User: Which surface does this nanobody cover on its target, a nucleotidyltransferase family protein from Ectobacillus?

Target: MTDNEELFKKLQERAMDIKQFNVEQLGIFGSFARGDATETSDIDILVKFNDGHKKFKSYMGLKFYLEGLLGREVDLVTSESIRKEIQPHIKEDIRYVQGL

Starting nanobody: QVQLQESGGGLVQAGGSLRLSCAGSGRIISDYAVAWFRQAPGKEREFVSSIEGDDGATVYRDSVKGRFTIARDNAANAVYLQMNSLKPEDTAVYYCAALDYARRKFYWGQGTQVTVSS

Predicted complex (target, then binder):
């Protein structure tokens, strides 16, 4: 199993726990999605929270949970905060976690 | 860089009121989510309340609902916590924190002491 497939498997196995943070969609993009991550790369994660649930607590809670689960710094990007100039790169790379 | 400065703490009798202020400098914080946390001696820091920058939505811990109100004043580049009907168990150092979702940066203030006497 590749490092990318292991990452997705971990996240899919924890889908119920991730849903506790009011997550509608979760995707991986950037170097981990492309397969060119290094030992020091952060994991780039896009999150969409359920309507009305992007809150300080949910964001920080999810970030810390994922960092503990994955053993790596997580760069957590909300769908609402994406700047237009980087959206095409995210759409090109992104792979969504199923089961959410 | 943003710097956060809390003020408005002090000593008050039970049943009294205080208004805490969290003022931002170096950058406008109107788009940031801002939260108040508190830490009593020997206890872990705990969430009290938050206000979102985009839609102004608020969250409160259950023990303060109906007594505390969080509000934003963009003209002052500040967020306030109005604390009414204070109880001795509200005694703590209160910290504000700000979250810039776009830059993915998180900032703490220095803290302000609130002491509620019986």
């Amino acid at each position: 199993m590749t490092d990318n497939e292991e990452l997705f498997k971990k996240l899919q196995e924890r889908a119920m726990d991730i849903k506790q943070f009011n997550v509608e969609q979760l995707g991986i993009f950037g170097s981990f999605a492309r397969g060119d991550a290094t030992e020091t790369s952060d994991i780039d994660i896009l999150v969409k929270f359920n309507d009305g649930h992007k809150k300080f607590k949910s964001y920080m809670g999810l970030k810390f949970y994922l960092e503990g689960l994955l053993g790596r710094e997580v760069d957590l990007v909300t769908s609402e905060s994406i700047r237009k100039e980087i959206q095409p790169h995210i759409k090109e790379d992104i792979r969504y976690v199923q089961g959410l | 860089q943003v710097q956060l400065q809390e003020s408005g703490g002090g000593l008050v009798q039970a049943g009294g009121s205080l208004r805490l202020s969290c003022a931002g400098s170096g950058r406008i914080i109107s788009d940031y989510a801002v939260a108040w946390f508190r830490q009593a001696p020997g206890k872990e820091r705990e969430f009290v309340s938050s206000i979102e920058g985009d839609d102004g939505a608020t969250v409160y811990r259950d023990s303060v609902k109906g007594r505390f109100t969080i509000a934003r004043d963009n003209a002052a580049n500040a967020v306030y916590l109005q604390m009414n009907s204070l109880k001795p168990e509200d005694t703590a150092v209160y910290y504000c924190a700000a979250l810039d979702y776009a830059r993915r940066k998180f900032y703490w203030g220095q803290g302000t002491q609130v002491t509620v006497s019986s």

Reply: It covers a largely helical patch where the target's hydrophobic F56, Y59 and M60 lie beside K54, K55 and K57, and it reaches a strand bearing D75 and V77. Numbering is sequential along each chain and follows no antibody scheme. The structures, and every judgment of stronger, weaker or unchanged binding, are computed rather than measured.

User: The binder's Y32, in CDR1, makes no lasting contact with the target. Would the Y32L variant be preferred over the starting design?

Reply: Yes, it is predicted to bind far better and becomes the running best. L32 has no stable contact either, but the binder's V59 now meets target K54, and its R104 meets target L76. The contacts don't explain so large a gain; perhaps the smaller side chain lets the loops settle differently.

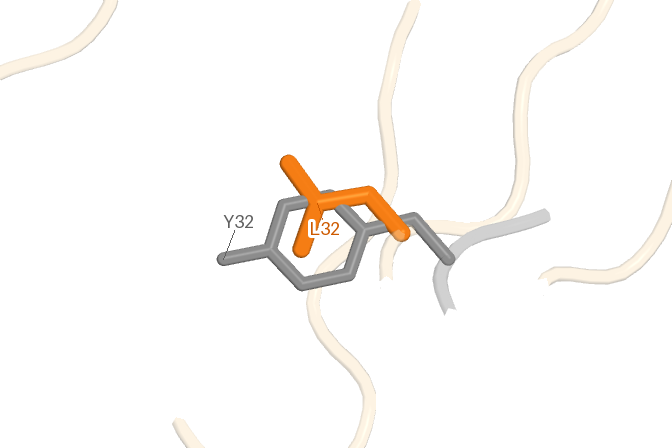
Y32L, with the old side chain gray and the new one orange; target residues, otherwise blue, are too distant to be drawn. Only one of the repeated predictions is pictured each time, with dashes for its possible hydrogen bonds; the text counts only contacts that most of the models share.

User: In CDR3, Y101 rests against target K55, Y59 and T78 and hydrogen-bonds to the backbone of F56. Does the Y101L variant bind less well than the running best?

Reply: Yes, far less well in the prediction, which finds no reliable binding arrangement. Leucine lacks both the ring and the hydroxyl, so it probably sacrifices packing and the hydrogen bond together.

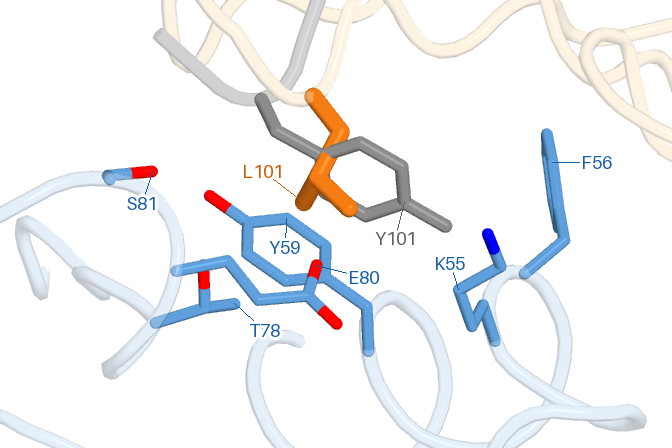
Y101L, with target K55, F56, Y59, T78, E80 and S81.

User: Could Y101I, replacing that same hydrogen-bonding tyrosine, weaken the interaction?

Reply: Yes, it is expected to weaken it greatly. The nanobody's placement is uncertain, which suggests that a branched hydrophobic side chain cannot supply tyrosine's reach and polar tip.

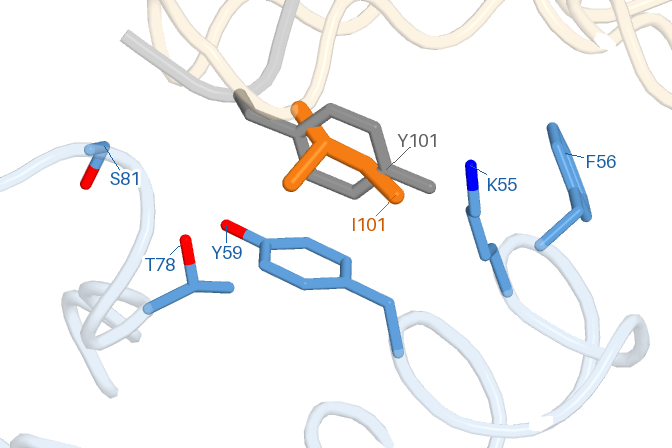
Y101I, with target K55, F56, Y59, T78 and S81.

User: V59 in CDR2 lies against target K54. Would the V59E variant be preferred over the running best?

Reply: No, the running best is predicted to bind better. The glutamate touches target K55 and hydrogen-bonds to the backbone of K57, but forms no salt bridge with these lysines. The new bond may not repay the cost of partly removing a charge from water.

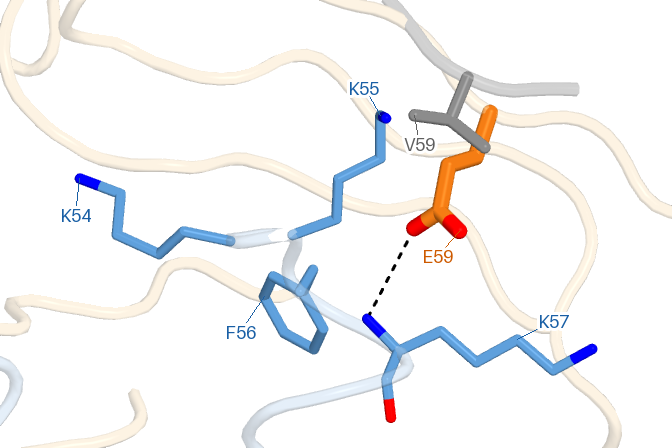
V59E, with target K54, K55, F56 and K57.

User: A98 in CDR3 only grazes target F56. Does the A98M variant bind less well than the running best?

Reply: Yes, its computed binding is much weaker. Methionine still only grazes F56, while contacts shift around it. The binder's V59 moves from target K54 to K55, its L99 gains target M60, and its Y101 gains target K54. Meanwhile, binder F37 loses target M60, and binder D54 loses a salt bridge to target K55. The added bulk may distort the base of CDR3.

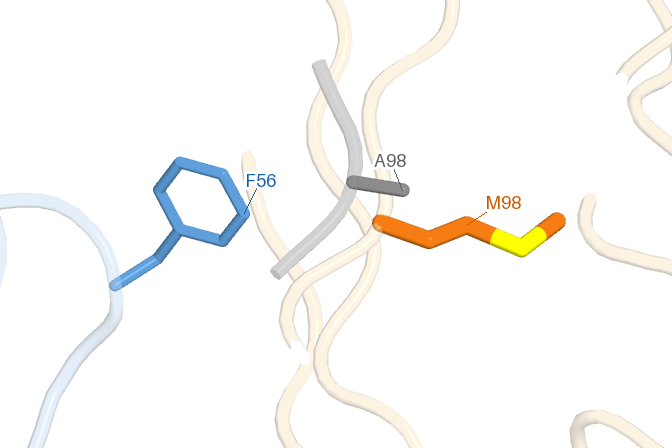
A98M, with target F56.

User: L99 in CDR3 nestles against target F56 and Y59. Could L99W weaken the interaction?

Reply: Yes, a large loss is predicted, and no dependable bound structure emerges. Tryptophan is probably too large for the space beside those two rings.

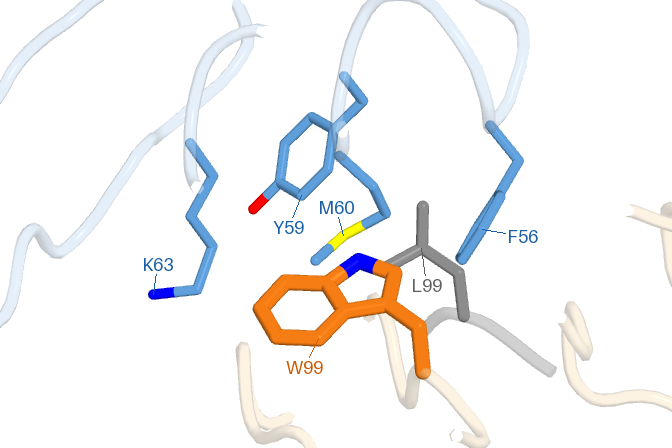
L99W, with target F56, Y59, M60 and K63.

User: Y101Q puts an amide in place of the binder tyrosine that bonds to target F56's backbone. Would this variant be preferred over the running best?

Reply: No, the running best is modelled as binding far better, and the variant cannot be placed with confidence. Glutamine can donate a hydrogen bond, but it seemingly cannot replace a rigid ring that also packs against the target.

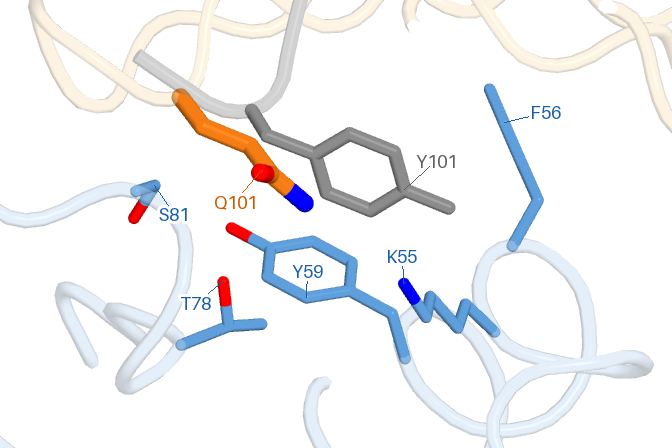
Y101Q, with target K55, F56, Y59, T78 and S81.

User: That tyrosine also touches the positively charged target K55. Does the Y101E variant bind less well than the running best?

Reply: Yes, it is predicted to bind far less well, with no trustworthy arrangement to inspect. Any attraction to the lysine apparently fails to make up for losing the ring and its hydrogen-bond donor.

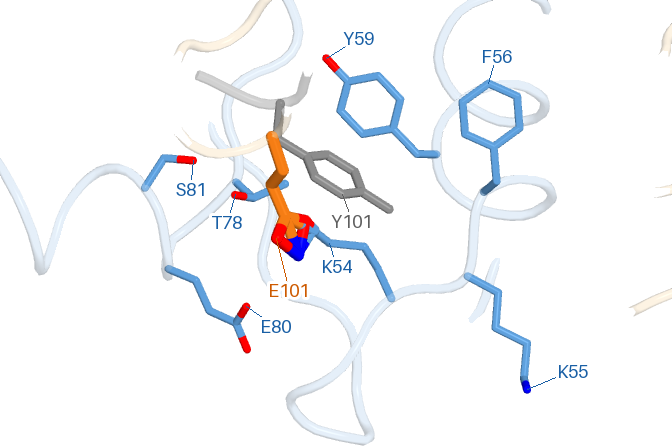
Y101E, with target residues including K54, K55, F56 and Y59.

User: Could L99F, replacing the binder leucine that touches target F56 and Y59, weaken the interaction?

Reply: Yes, it is expected to weaken it sharply. The modelled complex is unreliable. As with tryptophan, a broad, flat ring may not fit where leucine does, even among aromatic neighbours.

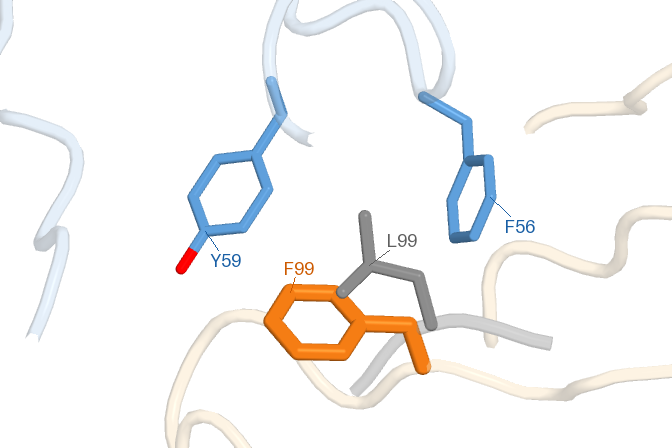
L99F, with target F56 and Y59.

User: Back at the binder's A98, which just brushes target F56, would the A98I variant be preferred over the running best?

Reply: No, the prediction strongly favors the running best. Isoleucine also hardly touches F56. Binder L99 gains target M60, but the binder's Y101, R104 and F106 lose target T78, L76 and Y59, respectively. Together with A98M, this suggests that CDR3 sits best with a small residue here.

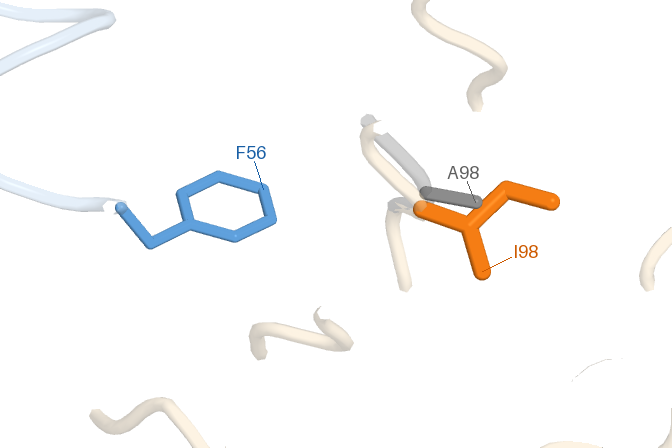
A98I, with target F56.

User: L99Q makes the binder side chain lying against target F56 and Y59 polar. Does this variant bind less well than the running best?

Reply: Yes, predicted binding falls steeply, and its position on the target is unresolved. Glutamine is near leucine in size, so this site seems to need hydrophobic character as well as a suitable shape.

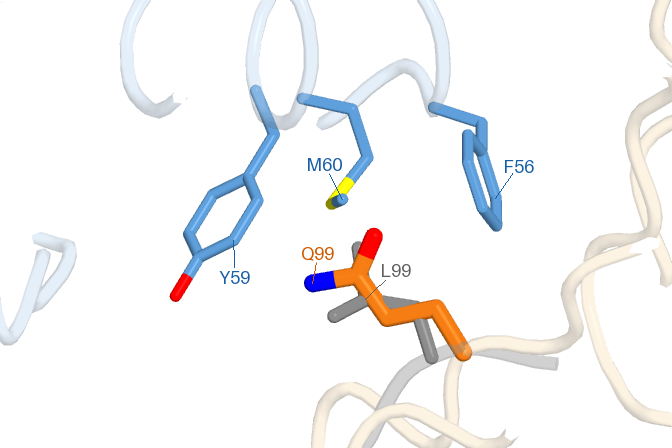
L99Q, with target F56, Y59 and M60.

User: V34 in CDR1 has only marginal contact with target F56. Could V34M weaken the interaction?

Reply: Unlikely; it is predicted to strengthen it, making Y32L/V34M the running best. Methionine's own contact remains marginal, but binder A97 now packs against target F56. The salt bridge from binder D54 switches from target K55 to K54, while binder V59 shifts the opposite way. The benefit is plausibly indirect, through repacking inside the nanobody.

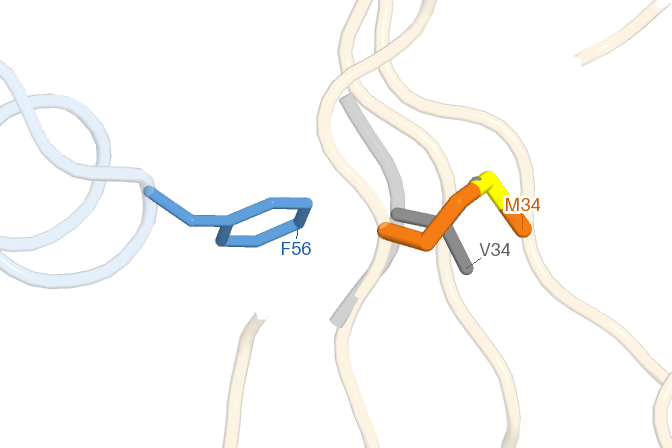
V34M, with target F56.

User: A102 in CDR3 scarcely reaches target S81. Would the A102D variant be preferred over the running best?

Reply: Yes, it is computed to bind better, so Y32L/V34M/A102D is carried forward. The aspartate hydrogen-bonds to target S81 and lies against K84, forming a salt bridge with it. Binder Y101 also gains a backbone hydrogen bond to S81. A short acidic side chain appears well matched to this polar, positively charged spot.

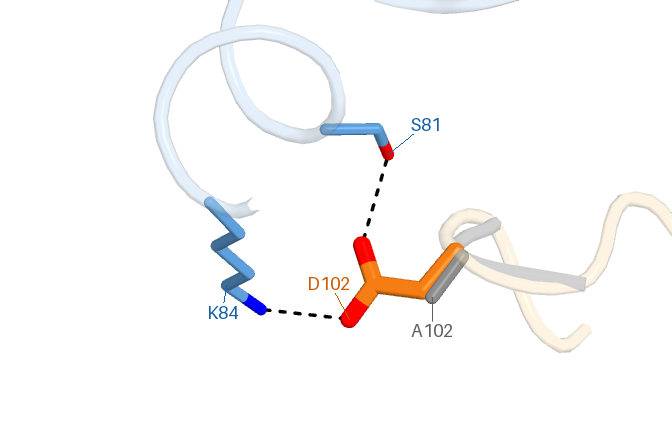
A102D, with target S81 and K84.

User: K105 in CDR3 has no persistent target contact. Does the K105T variant bind less well than the running best?

Reply: No, it is predicted to bind about as well, and the substitution is not kept. Threonine likewise finds no steady partner, which is probably why little changes.

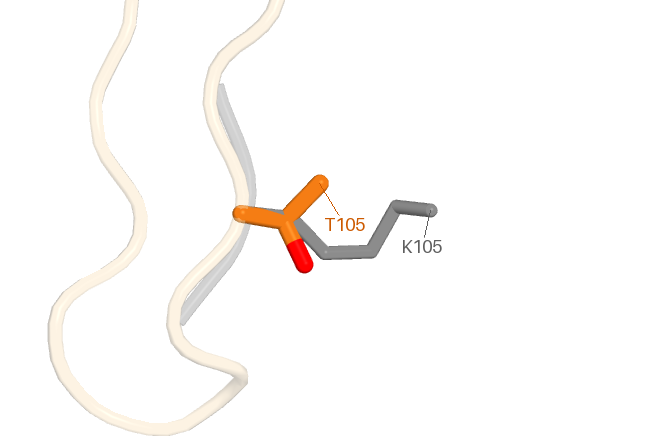
K105T, with no target residue near enough to draw.

User: A57 in CDR2 sits against target K55. Could A57S weaken the interaction?

Reply: Unlikely; binding is expected to stay similar, and alanine is retained. Serine hydrogen-bonds to K55, but that bond may be worth no more than the packing and the bonds to water that it replaces.

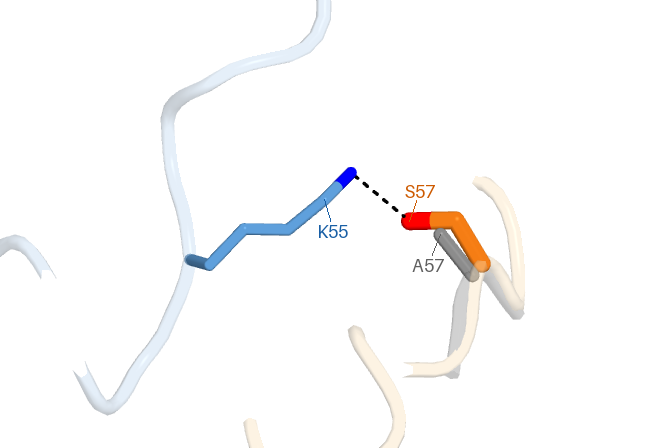
A57S, with target K55.

User: D31 in CDR1 does not consistently touch the target. Would the D31T variant be preferred over the running best?

Reply: No; neither is predicted to bind better, so D31 stays. Threonine makes no regular contact either, suggesting that the charge here matters little.

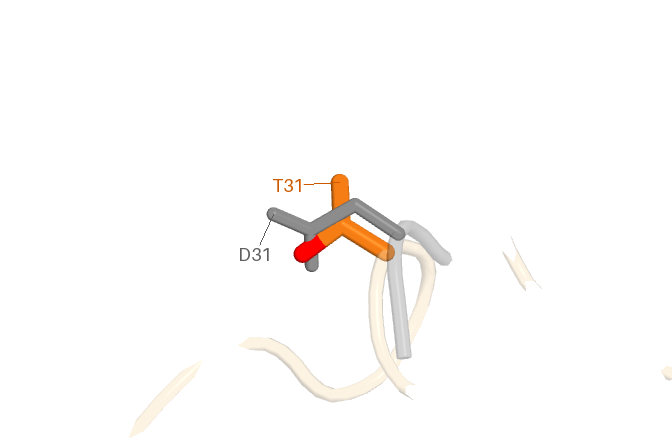
D31T, with no target residue within drawing range.

User: S50 in CDR2 lightly touches target F56. Does the S50Y variant bind less well than the running best?

Reply: Yes, far less well by computation, with no convincing bound arrangement. Tyrosine probably crowds the pocket that receives F56.

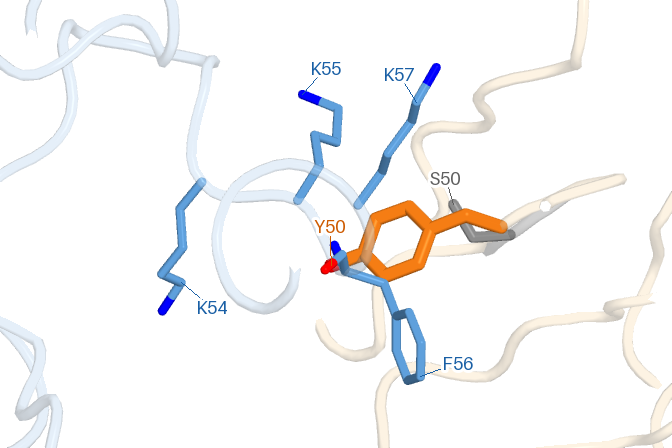
S50Y laid onto the earlier design's pose, with target K54, K55, F56 and K57.

User: R104 in CDR3 forms a salt bridge with target D75 and leans on V77. Could R104E weaken the interaction?

Reply: Yes, a severe weakening is predicted, and the variant has no well-defined position on the target. Reversing the charge probably turns attraction to D75 into repulsion, and the shorter side chain may also miss V77.

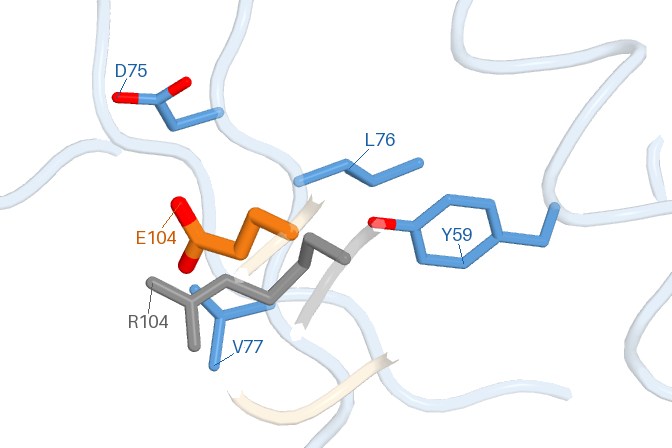
R104E, with target Y59, D75, L76 and V77.

User: Which design comes out best overall?

Reply: Y32L/V34M/A102D, which is predicted to bind far better than the start and has a confidently modelled interface.

Final sequence: QVQLQESGGGLVQAGGSLRLSCAGSGRIISDLAMAWFRQAPGKEREFVSSIEGDDGATVYRDSVKGRFTIARDNAANAVYLQMNSLKPEDTAVYYCAALDYDRRKFYWGQGTQVTVSS

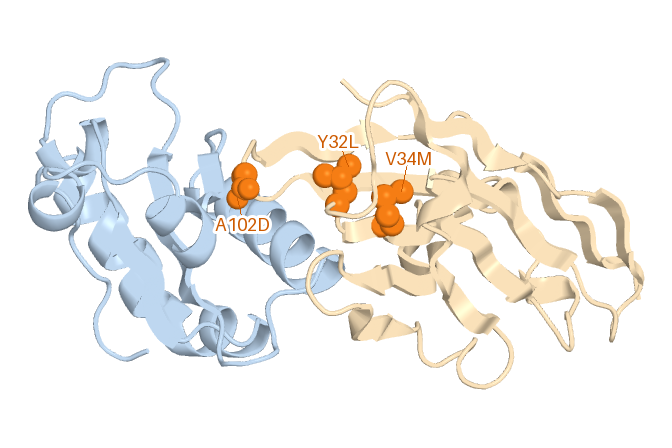
The final complex, with the target pale blue, the binder pale orange and the Y32L/V34M/A102D side chains as orange spheres.

User: What does this target want from a binder?

Reply: The predictions favor a hydrophobic pocket for target F56, lined by the binder's A33, A35, F37, A97, L99 and F106. Binder E52 and Y101 hydrogen-bond to that phenylalanine's backbone, while binder F37, F106 and W108 cover target M60.

In CDR3, they favor leucine at 99, tyrosine at 101 and charges that complement the target: aspartate at 102 for K84 and arginine at 104 for D75. In CDR1, leucine at 32 and methionine at 34 help, apparently indirectly. The substitutions tried at binder positions 31, 57 and 105 make little difference.

The predictions argue against bulk at binder positions 50 and 98, aromatic or polar replacements at 99, giving up the tyrosine at 101, and glutamate at 59 or 104. Even on this lysine-rich surface, an added negative charge seems to help only where it reaches a partner without displacing useful contacts.